The target is a phage protein, or possibly one domain of it: MKQVICDYCGLPAKYVSGDVLYPHRPDLHKLKFWVCSPCDARVGCHTHGDGRQPLGRMANAALRAAKQEAHRSFDPIWKSGQRSRSDAYSWLAHNLGIKKRDCHIGLFDIDTCRKVISVCNQLEVSNDVKGNTRIF

The starting design is a helical minibinder of 75 residues: MNSNREEIREIIEDLRRIMSSKDPRYRKLTEELARRPETMDLAELLAIVEKYLLSSDGSEEMYDIKDYIYERFLQ

Backbone model:
Amino acid sequence: MKQVICDYCGLPAKYVSGDVLYPHRPDLHKLKFWVCSPCDARVGCHTHGDGRQPLGRMANAALRAAKQEAHRSFDPIWKSGQRSRSDAYSWLAHNLGIKKRDCHIGLFDIDTCRKVISVCNQLEVSNDVKGNTRIF
Amino acid sequence: MNSNREEIREIIEDLRRIMSSKDPRYRKLTEELARRPETMDLAELLAIVEKYLLSSDGSEEMYDIKDYIYERFLQ
Repeated sequence: MKQVICDYCGLPAKYVSGDVLYPHRPDLHKLKFWVCSPCDARVGCHTHGDGRQPLGRMANAALRAAKQEAHRSFDPIWKSGQRSRSDAYSWLAHNLGIKKRDCHIGLFDIDTCRKVISVCNQLEVSNDVKGNTRIF
Repeated sequence: MNSNREEIREIIEDLRRIMSSKDPRYRKLTEELARRPETMDLAELLAIVEKYLLSSDGSEEMYDIKDYIYERFLQ
């Protein structure tokens, strides 16, 4: 049986249904998660196969919040319709100094999430000063 | 329940915006989503998206879509 280990404390995570983590979200109760309660770390599972394969690494509260803020700062670039999502990620990867293939906010560590926020905030400040959008 | 339906609608709108790329994988996914009732829950949406991700050559956009959807609801 595959065992998921918490990256924060090194102990085995527990396999739970979404009702444990999100009791007030019935739409999530059918989903499966790996959880480490002492670290407040969690990761969802793929829905295919036996349903036990984790989507990625476990994320604690600080990392989850950082990813949310990174998305909040970045996603408007492509949601505005001005750029495709692919082009927005190309721009982000360039500004982070990484390959586009490695540029996925959901997989970033907390430091990289903060770099995303910083880079996106610089673009927002520039737009405010000029009143016009000029990207690249 | 209202915020749940709003969240699913927002995710579907985001998928439509991404899917405007005319990629054949997106067309099939769009057709499958259109056959589903408005009361589709998030677990059903994820299963549909994963079905088409597993059937593709693993395009970078499909991995990004998967990460985006899972990130939205693992909060």

The site offers a hydrophobic patch around target Y22, L28, L31, F33 and L55, a polar loop at H46, T47 and H48, and a helical surface where H71, D75 and W78 lie among the basic K67, K79 and R85. All structures and binding effects here are model predictions, and experiments might show something different. Each variant is compared with its parent, the best design so far.

## L74->I

Binder L74, at the end of helix 4, touches target F33 and makes a backbone hydrogen bond to target Y22. What does L74->I do?

The predicted effect is positive, and the variant becomes the parent. I74 lies against target Y22, L28 and F33, so branching closer to the backbone probably fits this patch better.

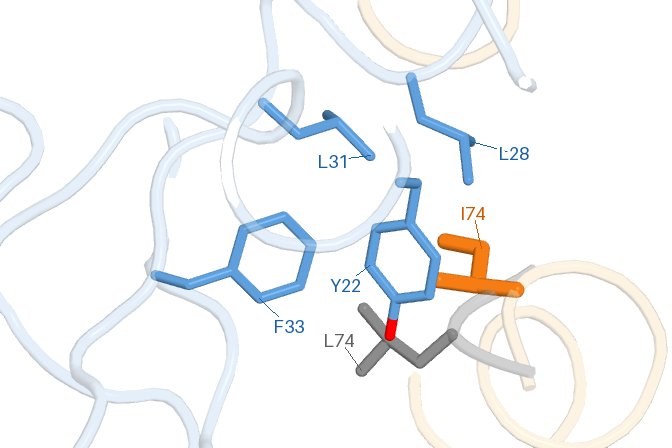
Binder L74->I near target Y22, L28, L31 and F33, with the old side chain gray, the new one orange and target residues blue. Throughout, dashed lines are the polar contacts of just the one model drawn; the text follows the consensus of the predictions, so the two can differ.

## E71->Q

In helix 4, binder E71 rests against target H71. What happens when E71->Q removes its charge?

The variant is predicted to bind worse and is dropped. Q71 still touches H71, so the local contacts offer no explanation. Contacts shift elsewhere, and the lost salt bridge between binder E7 and target R25 may contribute.

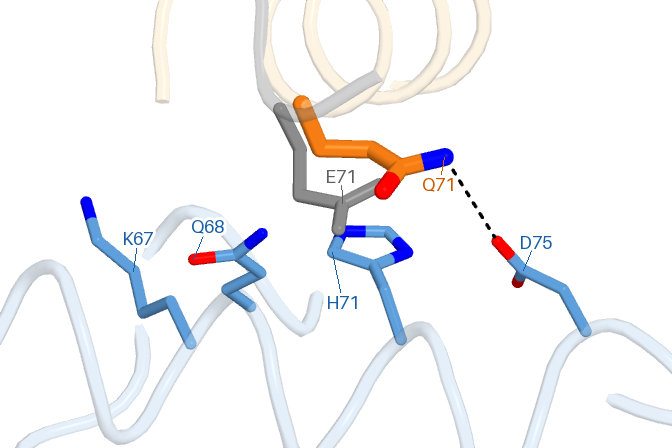
Binder E71->Q beside target K67, Q68, H71 and D75.

## D14->E

Binder D14, in helix 1, forms a salt bridge with target K79. How does a longer acid, D14->E, fare?

It is computed to be unfavorable, so D14 stays. The salt bridge survives, but binder R17 loses contact with target W78. The extra methylene may disturb this neighboring packing.

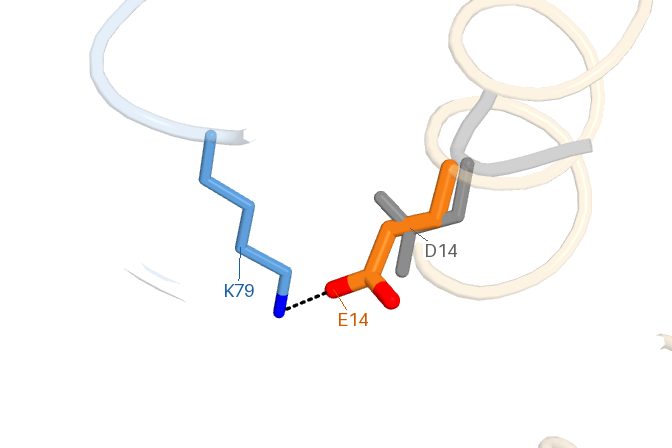
Binder D14->E with target K79.

## Y70->A

From helix 4, binder Y70 covers target F33, G44 and L55. What follows from Y70->A?

The modelled interface deteriorates, and the parent is kept. A70 only grazes L55, and the binder shifts on the target. A methyl group is probably too small to fill the space the tyrosine occupies.

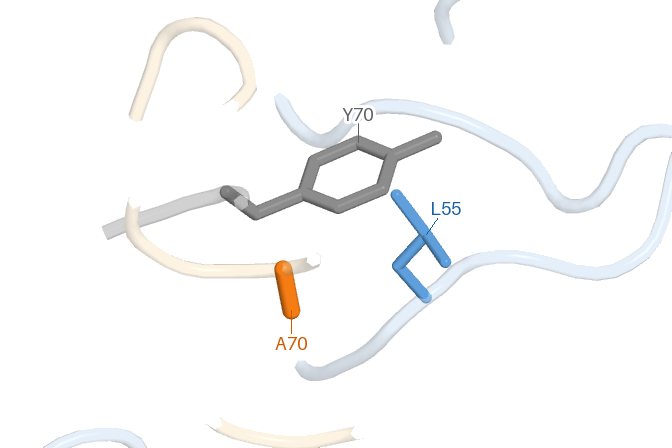
Binder Y70->A near target L55, with the parent overlaid on the new pose.

## Y68->Q

Binder Y68, also in helix 4, contacts target D75 and W78 and hydrogen-bonds to target K79. What is the effect of Y68->Q?

It is predicted to destabilize the complex greatly and is discarded. Q68 touches target H71 and hydrogen-bonds to D75, but no longer reaches W78 or K79. The new contacts apparently cannot replace tyrosine's fit against the tryptophan.

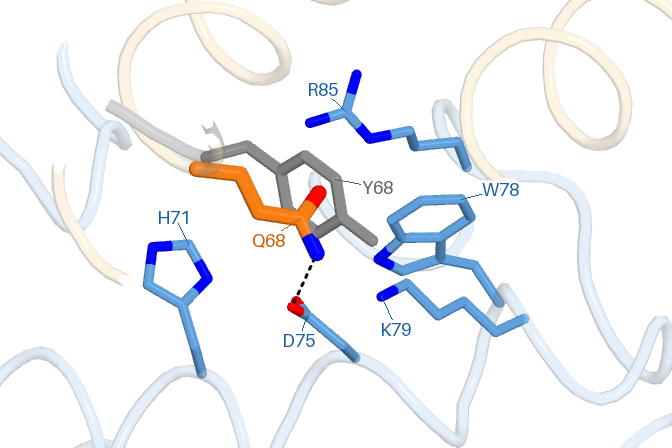
Binder Y68->Q among target H71, D75, W78, K79 and R85.

## Y63->E

Binder Y63 leans on target L55 from helix 4. How does the interface respond to Y63->E?

The predicted effect is negative, so Y63 remains. E63 makes no lasting contact with the target, plausibly because a carboxylate is a poor partner for a leucine.

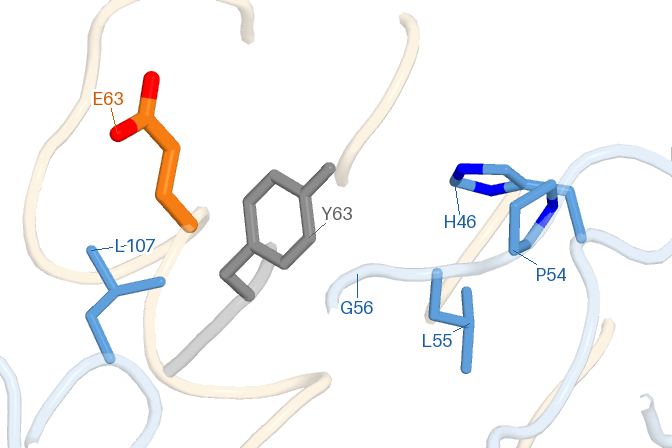
Binder Y63->E near target H46, P54, L55, G56 and L107.

## I74->F

Binder I74 sits against target Y22, L28 and F33. What does an aromatic ring, I74->F, bring here?

The variant is predicted to bind much worse, and isoleucine is retained. F74 touches only F33, and binder E50 loses its hydrogen bond to target H48. Shape seems to matter more here than hydrophobic bulk.

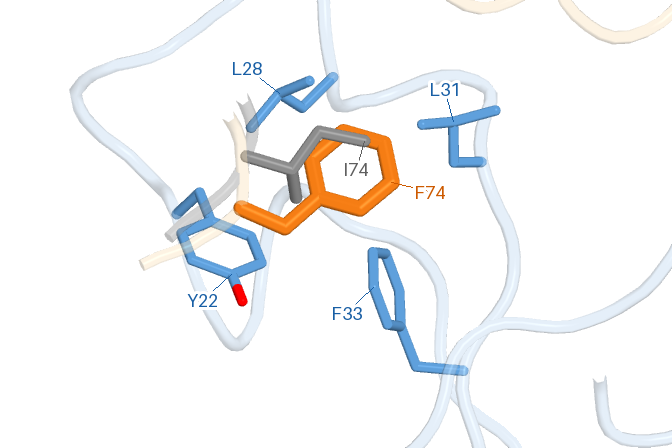
Binder I74->F beside target Y22, L28, L31 and F33.

## A47->H

Binder A47, in helix 3, just brushes target T47. What comes of enlarging it with A47->H?

Predicted binding is essentially unchanged, and the parent stays. The histidine makes the same glancing contact, which suggests that this position lies at the rim and contributes little.

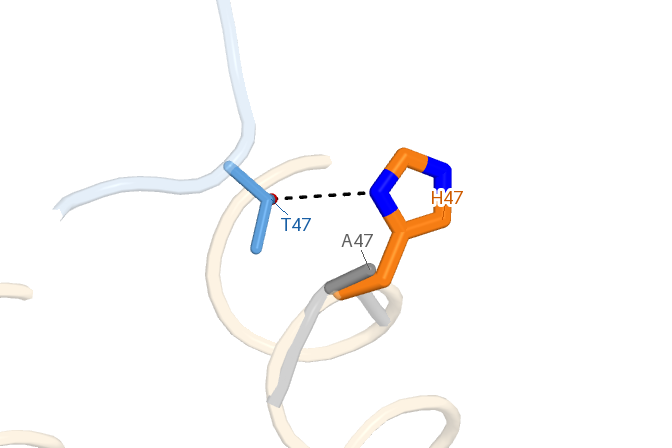
Binder A47->H next to target T47.

## E50->N

Binder E50, in helix 3, hydrogen-bonds to target H46, T47 and H48, including the backbone of the last two. How does E50->N compare?

It is computed to be highly unfavorable and is set aside. The binder can no longer be placed reliably, so its new contacts are unknown. A shorter, neutral side chain probably cannot sustain the carboxylate's hydrogen bonds.

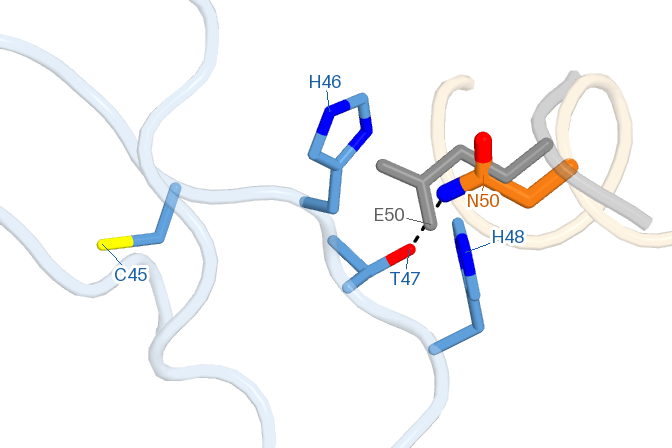
Binder E50->N at target C45, H46, T47 and H48.

## E50->Y

Besides those hydrogen bonds, binder E50 nestles against target H46 and T47. What if E50->Y puts a phenol ring there?

The predicted effect is strongly negative, and E50 stays. Again the binding arrangement is too uncertain to read. Tyrosine is likely too bulky, and its hydroxyl a poor substitute for a charged acceptor.

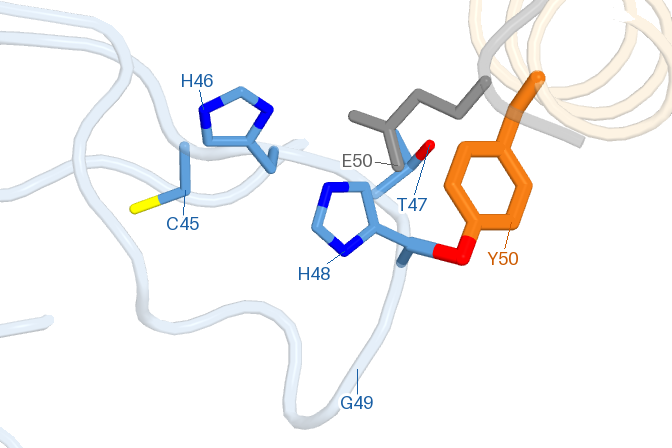
Binder E50->Y at the target loop from C45 to G49.

## Y70->F

Binder Y70 spans target F33, G44 and L55. What changes when Y70->F removes only the hydroxyl?

The substitution is predicted to destabilize the complex and is not kept. F70 retains G44 and L55 but loses F33. No hydrogen bond is seen for the hydroxyl, so it may simply extend the ring's reach.

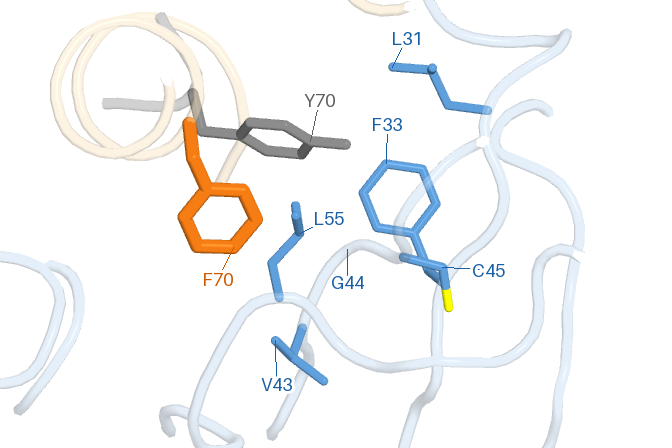
Binder Y70->F among target L31, F33, V43, G44, C45 and L55.

## S21->E/G58->L/E71->I

Binder loop residues S21 and G58 have no persistent target partner, while binder E71 touches target H71. What does S21->E/G58->L/E71->I do?

The modelled interface improves, and all three substitutions pass into the new parent. I71 contacts target K67, Q68 and H71, while E21 only skims target S86 and L58 finds no regular partner. Wider nonpolar packing at position 71 is a plausible cause, and one that glutamine would not supply, but no variant isolates any of these substitutions.

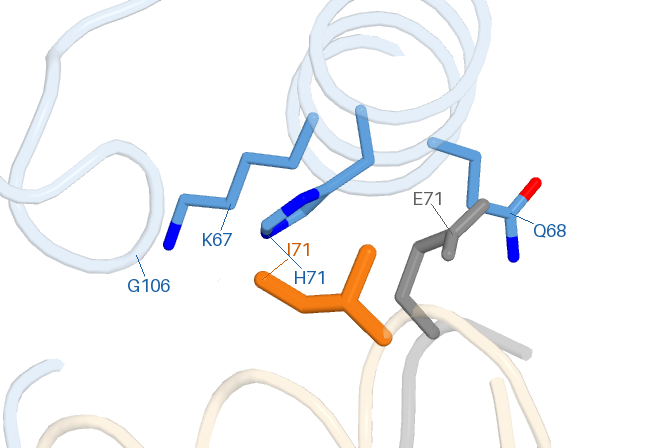
Binder E71->I with target K67, Q68, H71 and G106.

## E6->R/E7->V/Y70->A

In binder helix 1, E6 has no consistent contact, and E7 forms a salt bridge with target R25 near the like-charged target D27. Binder Y70 covers target F33, G44 and L55. How does E6->R/E7->V/Y70->A fare?

This variant is predicted to bind far worse and is dropped. Neither R6 nor V7 engages the target, A70 scarcely reaches L55, and binder D64 loses its salt bridge to target R85. Y70->A is unfavorable alone in an earlier parent, so it probably contributes, and losing the R25 pairing may add to the cost.

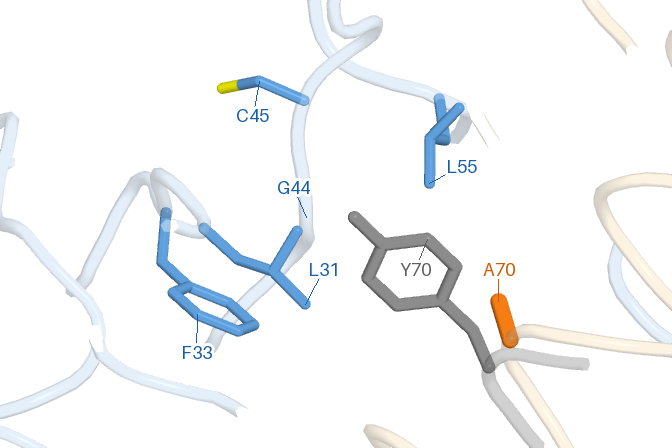
Binder Y70->A near target L31, F33, G44, C45 and L55.

## E50->Q

In this parent, binder E50 lies along target H46, T47 and H48 and hydrogen-bonds to the last two. What results from the similarly sized E50->Q?

The modelled interface deteriorates sharply, so glutamate remains. Q50 still hydrogen-bonds to T47 and H48, but loses the bond to the H48 backbone and its packing against that residue. The salt bridge from binder D64 to target R85 also disappears. Taken with asparagine and tyrosine, this suggests that the loop needs the carboxylate itself, whose oxygens both accept hydrogen bonds.

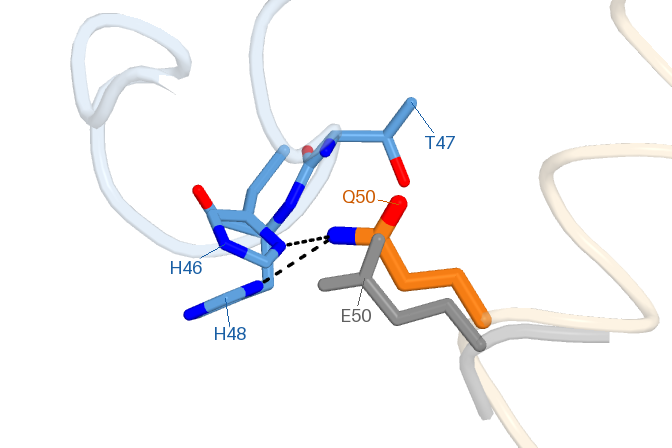
Binder E50->Q at target H46, T47 and H48.

## E7->F/A43->I/Y68->W

Binder E7 pairs with target R25, binder A43 in helix 3 touches target K30 and L31, and binder Y68 now meets target H71 and W78. What is the effect of E7->F/A43->I/Y68->W?

The combination is computed to be very unfavorable and is discarded. F7 has no lasting contact, I43 keeps the alanine's partners, and W68 touches H71 and target K79 but leaves W78. Binder D41 and L42 also lose their contacts with target K30 and L28, respectively, perhaps through crowding by I43. Any of the three substitutions could be responsible.

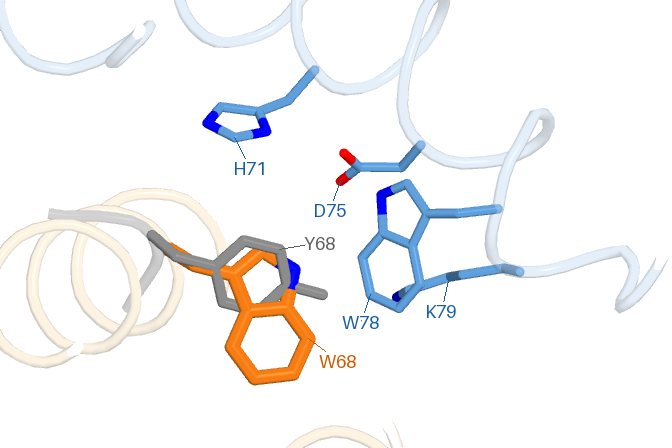
Binder Y68->W beside target H71, D75, W78 and K79.

## R72->V

Binder R72, in helix 4, touches target H71 and forms a salt bridge with target D75, close to the positive target K79. What does R72->V do?

It is predicted to stabilize the complex and is carried forward. V72 keeps the H71 contact, although the salt bridge goes, binder F73 loses a backbone hydrogen bond to target R25, and binder I74 leaves target F33. Relief of the repulsion with K79 may outweigh these losses.

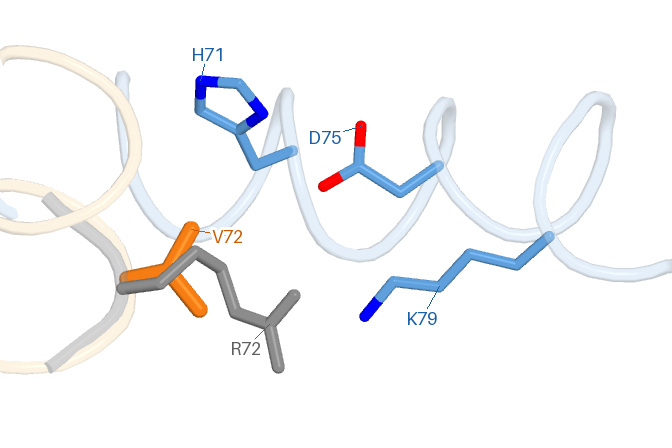
Binder R72->V near target H71, D75 and K79.

## What the target wants

The best design carries S21->E/G58->L/E71->I/R72->V/L74->I and is predicted to bind far better than the start, with a confidently modelled interface: MNSNREEIREIIEDLRRIMSEKDPRYRKLTEELARRPETMDLAELLAIVEKYLLSSDLSEEMYDIKDYIYIVFIQ

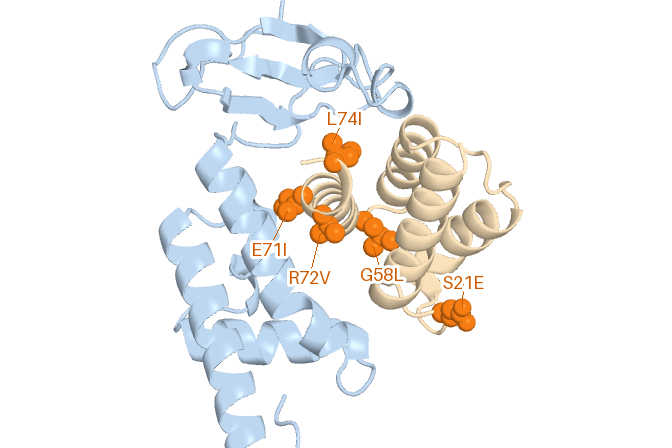
The final complex, with the target pale blue, the binder pale orange and side chains that differ from the start as orange spheres.

The predictions strongly favor glutamate at binder position 50, facing the target loop from H46 to H48. Along binder helix 4, they favor tyrosine at 68 against target H71 and W78, tyrosine at 70 across target F33, G44 and L55, and tyrosine over glutamate at 63. Compact, branched hydrophobic residues suit the end of that helix: isoleucine at 74, valine at 72 and, less certainly, isoleucine at 71.

Around this core, binder E7, D14, D41 and D64 pair with target R25, K79, K30 and R85, respectively. Only D14 is tested alone, and there the shorter acid is preferred. The predictions argue against neutralizing binder position 50, trimming the interface tyrosines or placing a phenyl ring at 74, and they suggest keeping positive charge away from target K79.